# Redesigning a minibinder for a Clostridium Mrr domain protein

The target was a restriction endonuclease type IV Mrr domain-containing protein from Clostridium.

Target sequence, possibly a single domain: MYLLDVLYYKFHKCMIDKAILKLKKIQIDMVFEILTKQCWKYGIQYEIIIKDKLELEIKLIGKREVVFLKFHKTLVVFKEDYNKFSNLAETLGADKAFYITTGVFQAEVYKLNQWKLFEPRVVLEDNFHFIKKQLWMKRMYNENLKYKKLQFYRYLPI

Starting minibinder: SVEEDLEMLKEFRSLTKEMIKNGSIPKAAGEELLRFLEDMIAVIKDPKALRRVLRKHKKLVDRIKNN

In silico complex, binder last:
């Protein structure tokens, strides 16, 4: 519910604003290291599709499902970026797909994703929603959000 | 999910009570917010009742969205 997101931001404004600034500075190599350590912890195999300074695009292979995940350092994700990722997730036969960005999605991306007829539907996580999910996961472990302690277990095909 | 929304609402309720107690929000404003949060918690699983609660608290909802 959009209203609850507004309330969540208002209640946690200082923490969220700080987390957004830290998220913009995170290195893709750091994201990769944190993600793959958690893959090893849960016995998840992975295949790198793209890994450079701005993007990590990775196939996560579990016992029962395949997850396609993108972490994209940018201010705005445009429809062309989304379409490329969405089409590849369909072609590779992924069961779930997550598109995470340090920025925001172009409004048209949400419309394209809402009307997507074929699996997998892409879960879109802009900076706010990624941080909110991080804070939610860390409350179970009583830890403050730091970029070196990102949690990915809710994305893994366990 | 509705369960996550419910947990969020309960957290907001707890935080609002703390803000009233420590003076971070005026008591009248905090109590208005608490009444809204309690109504929302009670009806979050019932879409028809939820719409009625949102109409009942329309002025507060508009202030939340515009502030």
């Amino acid at each position: 519910m959009y209203l609850l997101d507004v309330l969540y931001y208002k209640f946690h404004k200082c923490m969220i604003d700080k987390a957004i600034l830290k998220l913009k500075k995170i290195q893709i190599d750091m994201v990769f290291e944190i993600l793959t350590k958690q893959c090893w912890k849960y016995g998840i195999q992975y295949e790198i599709i793209i890994k450079d300074k701005l993007e990590l695009e990775i196939k996560l292979i579990g016992k029962r499902e395949v997850v396609f995940l993108k972490f994209h350092k940018t201010l705005v994700v445009f429809k062309e970026d989304y379409n490329k990722f969405s089409n590849l997730a369909e072609t590779l036969g992924a069961d779930k797909a997550f598109y995470i960005t340090t920025g925001v999605f172009q409004a048209e991306v949400y419309k394209l994703n809402q009307w997507k007829l074929f699996e997998p539907r892409v879960v879109l996580e802009d900076n706010f929603h990624f941080i909110k999910k991080q804070l939610w996961m860390k409350r179970m472990y009583n830890e403050n959000l730091k970029y070196k302690k990102l949690q990915f277990y809710r994305y893994l095909p366990i | 999910s509705v369960e996550e929304d419910l947990e969020m609402l309960k957290e907001f309720r707890s935080l609002t009570k703390e803000m009233i107690k420590n003076g971070s929000i005026p008591k009248a404003a905090g109590e208005e917010l608490l009444r809204f949060l309690e109504d929302m918690i009670a009806v979050i699983k019932d879409p028809k009742a939820l719409r009625r609660v949102l109409r009942k608290h329309k002025k507060l909802v508009d202030r939340i969205k515009n502030n």

All structures and binding effects here were predicted from computer-built interfaces, not measured.

## Glu11→Leu and Phe12→Leu

In the starting binder, the first template, Glu11 on helix 1 formed a salt bridge with target Arg139, while Phe12 lay against target Leu7, Tyr8 and Phe11. Making both leucine was computed to be unfavorable. Leu11 touched target Tyr8, and Leu12 retained target Leu7 and Phe11. Perhaps Leu11 offered too little in exchange for the salt bridge, though the two effects could not be separated.

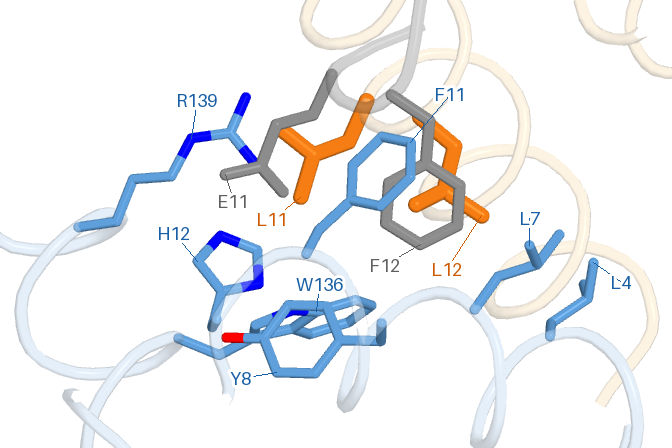
Glu11→Leu and Phe12→Leu near target Tyr8, Phe11 and Arg139, with old side chains gray, new ones orange and target residues blue. Here and below, any dashes link polar atoms that lie close in one sampled model; the discussion ignores those that don't recur across predictions.

## Glu11→Tyr and Lys65→Leu

This mutant also replaced the partner of target Arg139, along with Lys65 on helix 3, which grazed target Leu3. Predicted affinity rose, and it became the template. Tyr11 hydrogen-bonded to target His12 and rested against that ring and Trp136, while Leu65 covered target Tyr2, Leu3 and Val6. Together these gains probably outweighed losing the salt bridges to target Arg139 and, from binder Glu4, to Arg154.

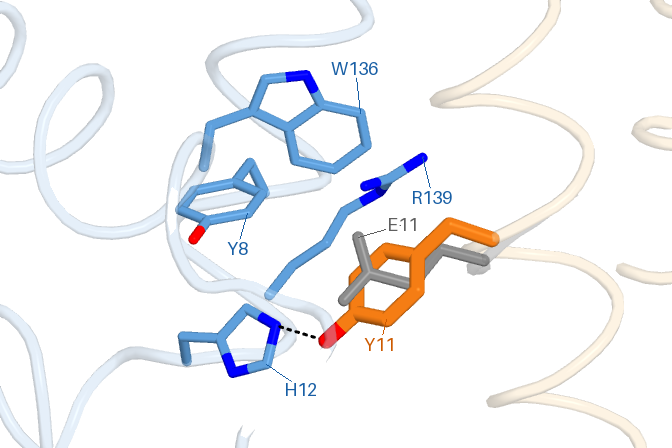
Glu11→Tyr among target Tyr8, His12, Trp136 and Arg139.

## Asp5→Glu, Glu7→Tyr, Leu15→Ala and Leu54→Val

On helix 1, Asp5 touched target Leu4, Glu7 brushed target Trp136 and Leu15 met target Phe11; Leu54 on helix 3 contacted target Met1. The mutant came out far behind in the prediction. No reliable binding mode emerged, so lost packing from the shortened leucines was only a possible cause.

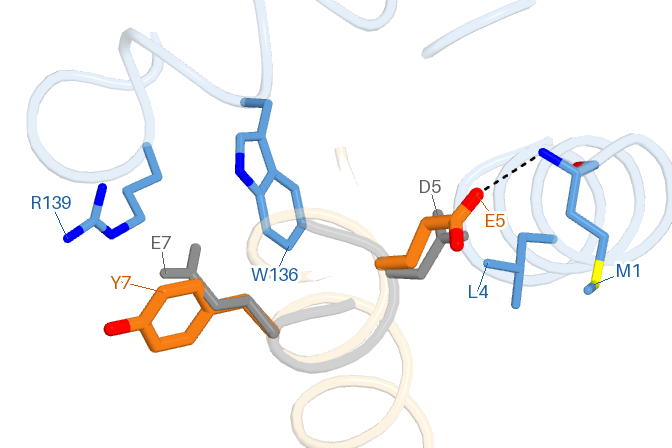
Asp5→Glu and Glu7→Tyr with target Met1, Leu4, Trp136 and Arg139.

## Phe12→Tyr and Leu65→Glu

Binder Phe12 sat among target Leu4, Leu7, Tyr8 and Phe11, and Leu65 against target Tyr2, Leu3 and Val6. The calculation disfavored this pair of changes. Tyr12 kept its neighbors and added hydrogen bonds to the target backbone at Leu4 and Tyr8, but Glu65 lost target Val6. Stripping water from a hydroxyl or carboxylate in such nonpolar surroundings may have cost more than those bonds returned.

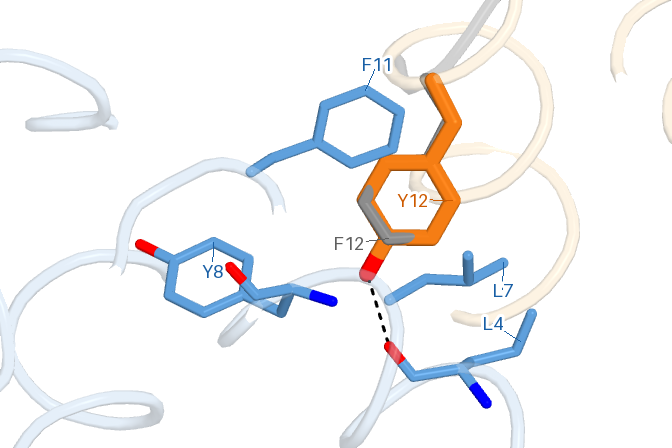
Phe12→Tyr beside target Leu4, Leu7, Tyr8 and Phe11.

## Leu33→Ala and Ile64→Gly

Leu33 on helix 2 only skimmed target Phe11, whereas Ile64 on helix 3 nestled among target Leu3, Val6, Leu7 and Lys10. Predicted affinity fell when both were trimmed. Ala33 made no lasting contact, and Gly64 offered just a backbone hydrogen bond to target Lys10. Losing the isoleucine's packing probably contributed, and glycine may also have loosened the helix.

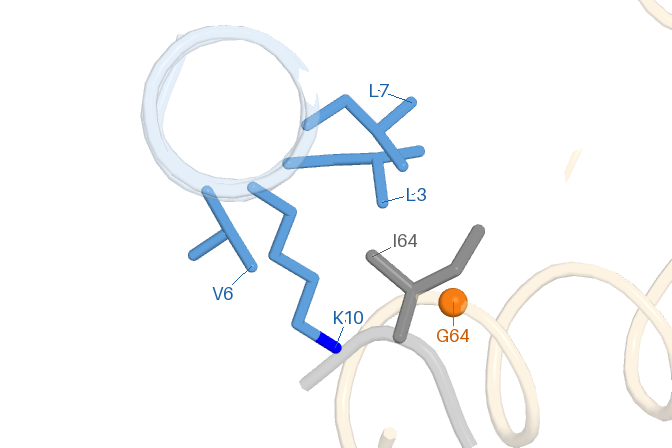
Ile64→Gly with target Leu3, Val6, Leu7 and Lys10.

## Leu15→Ala, Leu33→Gly, Phe36→Glu and Leu54→Tyr

Binder Leu15 and, marginally, Leu33 touched target Phe11; Phe36 on helix 2 met target Leu3, and Leu54 target Met1. These changes were computed to be highly unfavorable. The mutant could not be placed with confidence, perhaps because removing so much hydrophobic bulk weakened both the interface and the helical bundle.

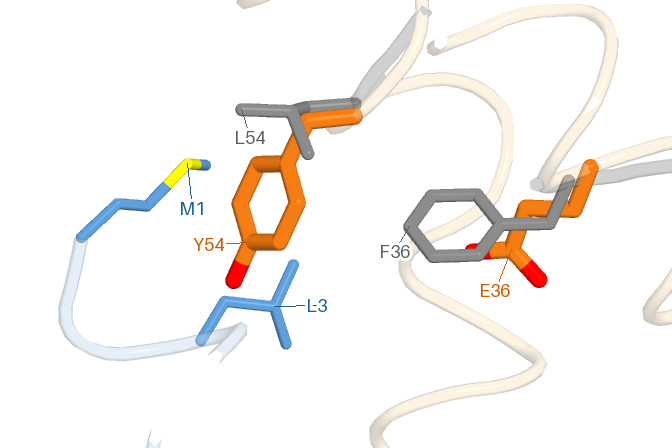
Leu54→Tyr and Phe36→Glu, overlaid on the template's pose, near target Met1 and Leu3.

## Glu4→Tyr and Leu15→Val

Binder Glu4 was just within reach of target Trp136 and Arg154, and Leu15 leaned on target Phe11. This pair came out behind in the prediction. Tyr4 settled against target Trp136 and Val15 still reached Phe11, while binder Met8 traded target Lys132 for Tyr8. The contacts gave no clear explanation, though valine is less suited to a helix than leucine.

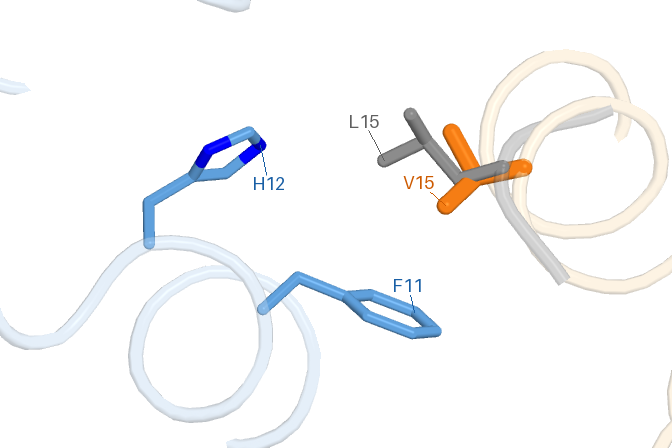
Leu15→Val next to target Phe11 and His12.

## Met8→Glu, Tyr11→Leu, Phe12→Leu and Leu54→Phe

Met8 on helix 1 spanned target Leu4, Lys132 and Trp136. Tyr11 engaged target His12 and Trp136, Phe12 the patch around target Leu7, and Leu54 target Met1. Predicted affinity fell steeply, leaving no dependable model of the complex. A charge at position 8 and the loss of the Tyr11 ring were both plausible causes.

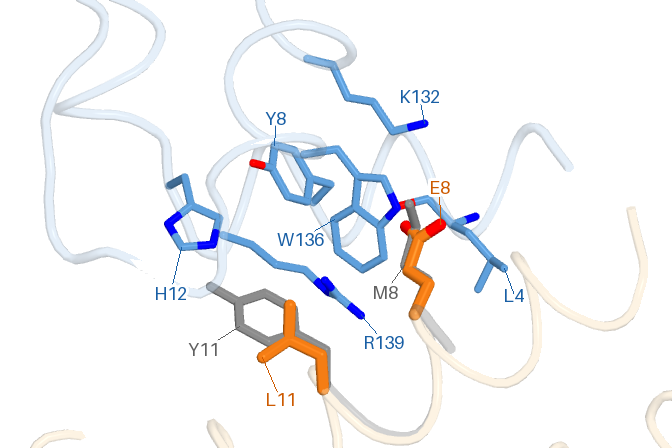
Tyr11→Leu and Met8→Glu, superimposed on the template's pose, with target Leu4, His12, Lys132 and Trp136.

## Asp5→Gln, Leu15→Glu, Ile64→Phe and Leu65→Phe

Binder Asp5 and Leu15 contacted target Leu4 and Phe11, respectively, while Ile64 and Leu65 shared target Leu3 and Val6. The calculation strongly disfavored the mutant, and its placement was uncertain. Glutamate would be a poor neighbor for an aromatic face, and adjacent phenylalanines might have crowded the end of helix 3.

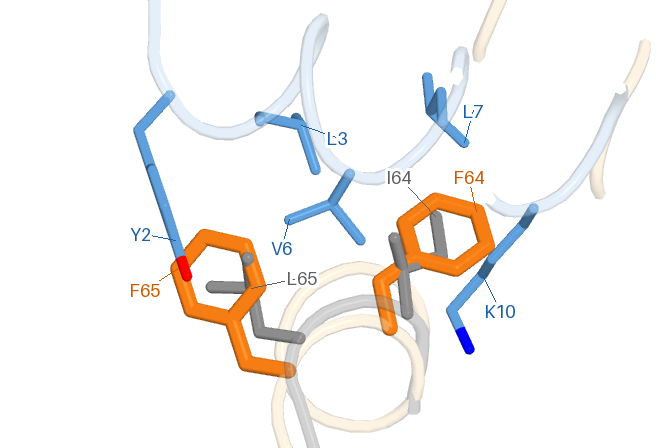
Ile64→Phe and Leu65→Phe with target Tyr2, Leu3, Val6, Leu7 and Lys10.

## Met8→Arg and Leu65→Ala

In the template, Met8 touched target Leu4, Lys132 and Trp136, and Leu65 covered target Tyr2, Leu3 and Val6. Replacing both was computed to be very unfavorable. No trustworthy contacts could be read, but arginine would bring positive charge near target Lys132, and alanine would give up most of the leucine's packing.

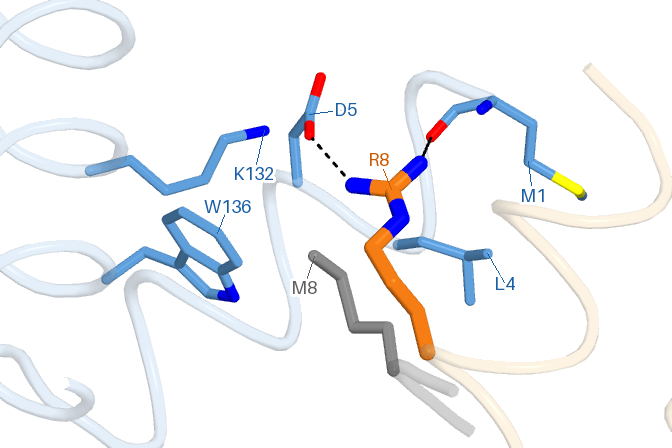
Met8→Arg near target Leu4, Asp5, Lys132 and Trp136.

## Leu9→Gly and Tyr11→Leu

Binder Leu9 rested on target Leu4, and Tyr11 held target His12 and Trp136. In the prediction this mutant landed far behind, without a well-defined orientation. Glycine may have destabilized helix 1, while leucine could not reproduce the tyrosine's hydrogen bond.

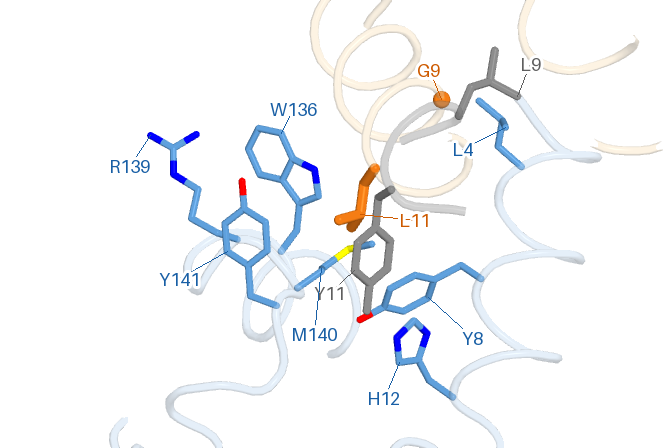
Tyr11→Leu and Leu9→Gly with target Leu4, Tyr8, His12 and Trp136.

## Leu33→Gln and Met40→Ser

On helix 2, Leu33 lightly touched target Phe11 and Met40 lay against target Met1. The polar replacements were disfavored by the calculation. Gln33 remained at the fringe of target Phe11, and Ser40 had no persistent partner. Binder Ile64 also exchanged packing against target Lys10 for a backbone hydrogen bond. Reduced hydrophobic cover from helix 2 was a likely factor.

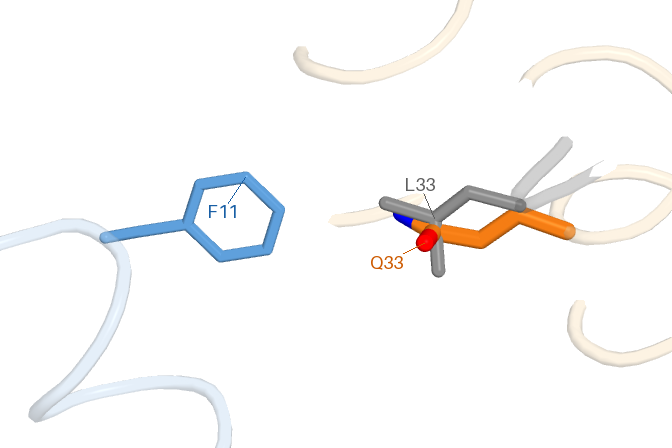
Leu33→Gln beside target Phe11.

## Met8→Gln, Thr16→Tyr, Phe36→Tyr and Ile64→Arg

Binder Met8 reached from target Leu4 to Trp136, Thr16 grazed target Phe11, and both Phe36 and Ile64 touched target Leu3. Predicted affinity fell sharply, and the model found no convincing arrangement. Putting more polar groups at three hydrophobic contact positions may have been responsible.

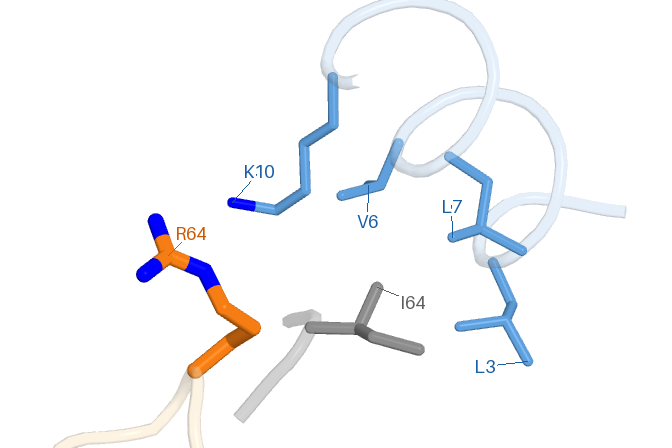
Ile64→Arg, laid onto the template's pose, with target Leu3, Val6, Leu7 and Lys10.

## Asp5→Ser, Glu7→Leu, Phe36→Glu and Leu65→Phe

Binder Asp5 met target Leu4, Glu7 skimmed target Trp136, and Phe36 and Leu65 both bore on target Leu3. The combination was heavily disfavored by the calculation. Its binding geometry remained unresolved, although a carboxylate next to target Leu3 was a reasonable suspect.

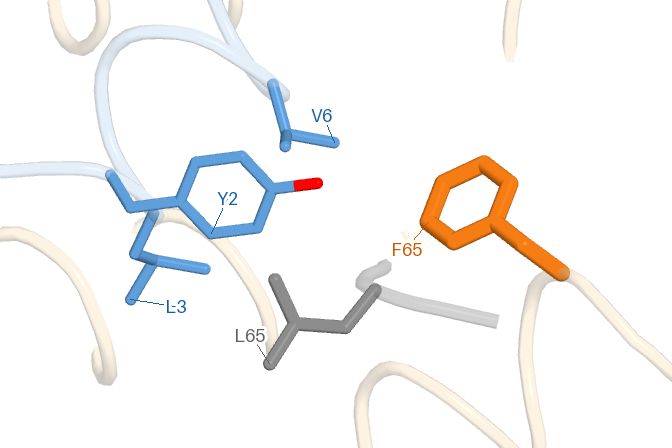
Leu65→Phe, placed in the template's pose, near target Tyr2, Leu3 and Val6.

## Glu7→Gln, Met8→Leu, Leu15→Trp and Asn67→Tyr

Binder Met8 and, faintly, Glu7 touched target Trp136, Leu15 met target Phe11, and the terminal Asn67 hydrogen-bonded through its backbone to target Lys10. The prediction put this mutant far behind. Gln7 lay on target Trp136, Leu8 on target Leu4, Tyr8 and Trp136 but not Lys132, and Tyr67 had no stable partner. Trp15 kept target Phe11 while binder Met19 lost it, possibly through crowding, but these shifts hardly explained so large a drop.

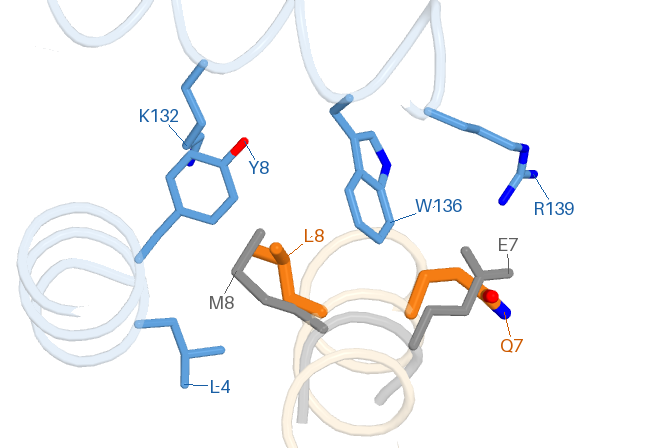
Met8→Leu and Glu7→Gln among target Leu4, Tyr8, Lys132 and Trp136.

## Met8→Tyr and Thr16→Tyr

Binder Met8 fitted among target Leu4, Lys132 and Trp136, while Thr16 sat at the edge of target Phe11. Two tyrosines here were computed to be strongly unfavorable. The ring at position 8 contacted target Tyr8, Lys132, Trp136 and Tyr141 but not Leu4, and Tyr16 only brushed target Leu7 and Phe11. Binder Phe12 lost target Leu4 and Phe11, suggesting that the extra bulk disturbed the seating of helix 1.

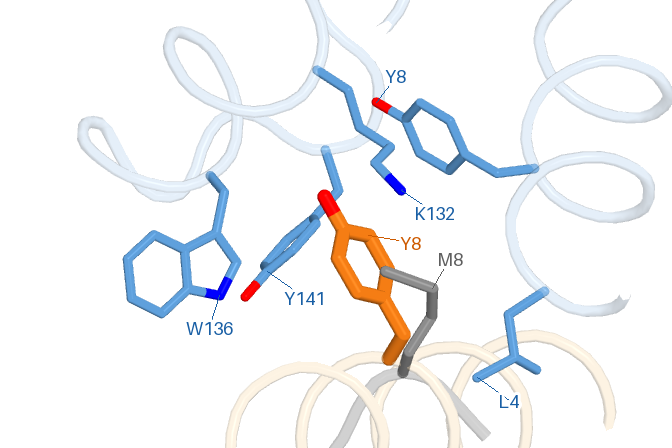
Met8→Tyr with target Leu4, Tyr8, Lys132, Trp136 and Tyr141.

## Glu4→Gln, Leu9→Phe, Leu33→Ile and Phe36→Ile

Binder Leu9 and Phe36 pressed on target Leu4 and Leu3, respectively; Glu4 made glancing contact with target Trp136 and Arg154, as Leu33 did with target Phe11. Predicted affinity fell a long way. With no credible complex to inspect, one possibility was that the reshaped hydrophobic side chains no longer fitted together.

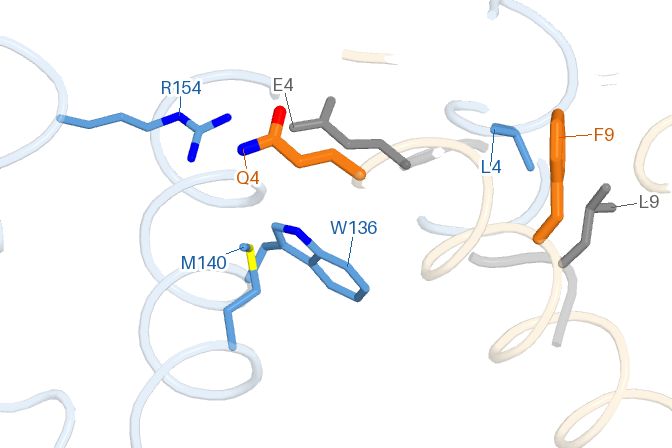
Glu4→Gln and Leu9→Phe near target Leu4, Trp136, Met140 and Arg154.

## Phe12→Leu, Met19→Gln, Ser24→Thr and Leu60→Val

Binder Phe12 occupied the patch of target Leu4, Leu7, Tyr8 and Phe11, and Met19 also touched target Phe11. Neither Ser24 in a loop nor Leu60 on helix 3 consistently reached the target. The calculation favored this mutant, which became the template.

Leu12 and Gln19 kept their predecessors' partners, while Thr24 and Val60 stayed off the interface. Binder Asp5 gained target Met1, and Glu7 settled on target Trp136 and hydrogen-bonded to Tyr141, although Ile64 lost packing with target Lys10 and Leu65 with target Val6. Helix 1 may have seated better, but no single change could be credited.

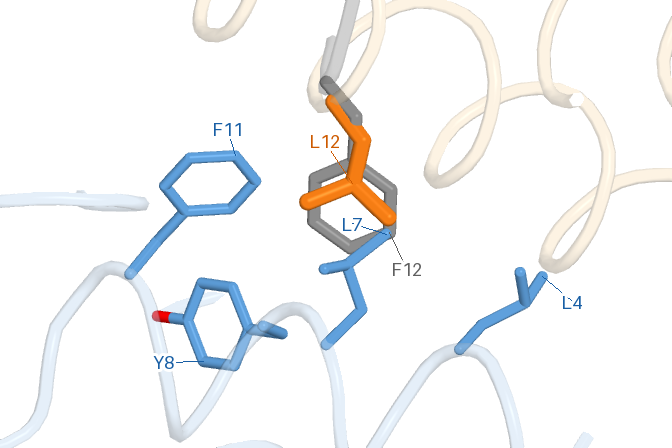
Phe12→Leu among target Leu4, Leu7, Tyr8 and Phe11.

## Glu4→Lys and Leu54→Arg

In the new template, Glu4 just reached target Arg154, and Leu54 grazed target Met1 and Leu3. Introducing the positive charges was computed to be unfavorable. Lys4 made no sustained contact, Arg54 remained peripheral, and binder Glu7 lost its hydrogen bond to target Tyr141. Repulsion between Lys4 and target Arg154 may have contributed.

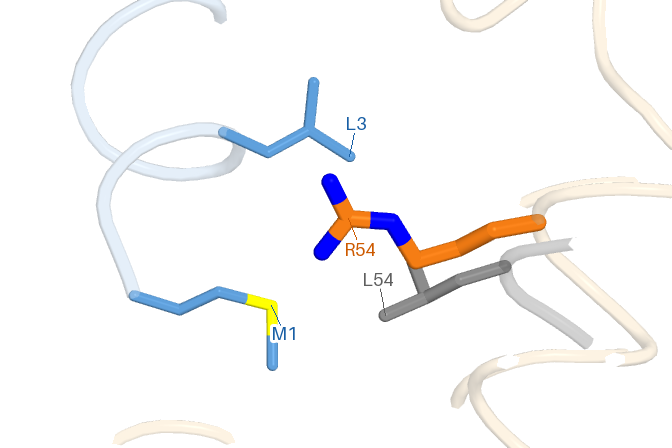
Leu54→Arg beside target Met1 and Leu3.

## The changes carried forward

The best design combined Glu11→Tyr and Lys65→Leu with Phe12→Leu, Met19→Gln, Ser24→Thr and Leu60→Val. It came out far ahead of the starting binder in the prediction, with a confidently modeled interface.

Final sequence: SVEEDLEMLKYLRSLTKEQIKNGTIPKAAGEELLRFLEDMIAVIKDPKALRRVLRKHKKVVDRILNN

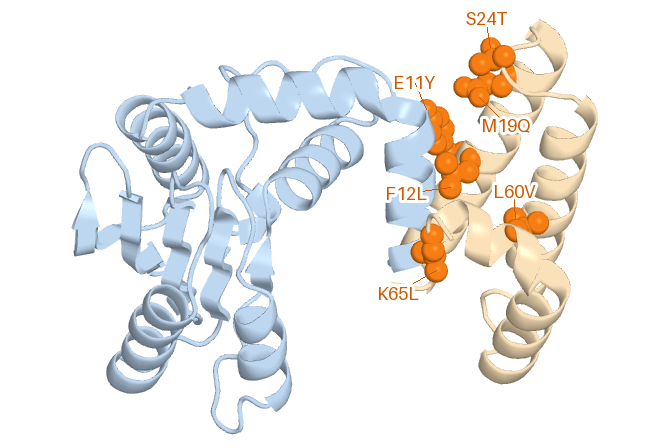
The final complex, with the target pale blue, the binder pale orange and side chains that differ from the start as orange spheres.

The predictions favored a binder that covered the hydrophobic face of the target's N-terminal helix and extended to target Trp136. On binder helix 1, that meant flexible methionine at position 8 between target Leu4 and Trp136, tyrosine at 11 for ring packing and a hydrogen bond to target His12, and leucines at 9, 12 and 15 along target Leu4, Leu7, Tyr8 and Phe11. Phenylalanine at 12 reached the same patch, and leucine there appeared in both favored and disfavored mutants. Binder Asp5 and Glu7 added hydrogen bonds to the target's Met1 backbone and Tyr141.

On the other binder helices, the preferred side chains were nonpolar: Phe36 and Val61 against target Leu3, Met40 against target Met1, and aliphatic Ile64 and Leu65 over target Tyr2, Leu3, Val6 and Leu7.

The calculations argued against charge or added polarity at these hydrophobic positions, glycine in the helices, truncated packing residues and larger rings at 8, 9, 15, 64 or 65. Every mutant that replaced binder Met8 or Phe36 came out far behind. Because changes always came in groups, these predicted preferences were firmer for combinations than for any single residue.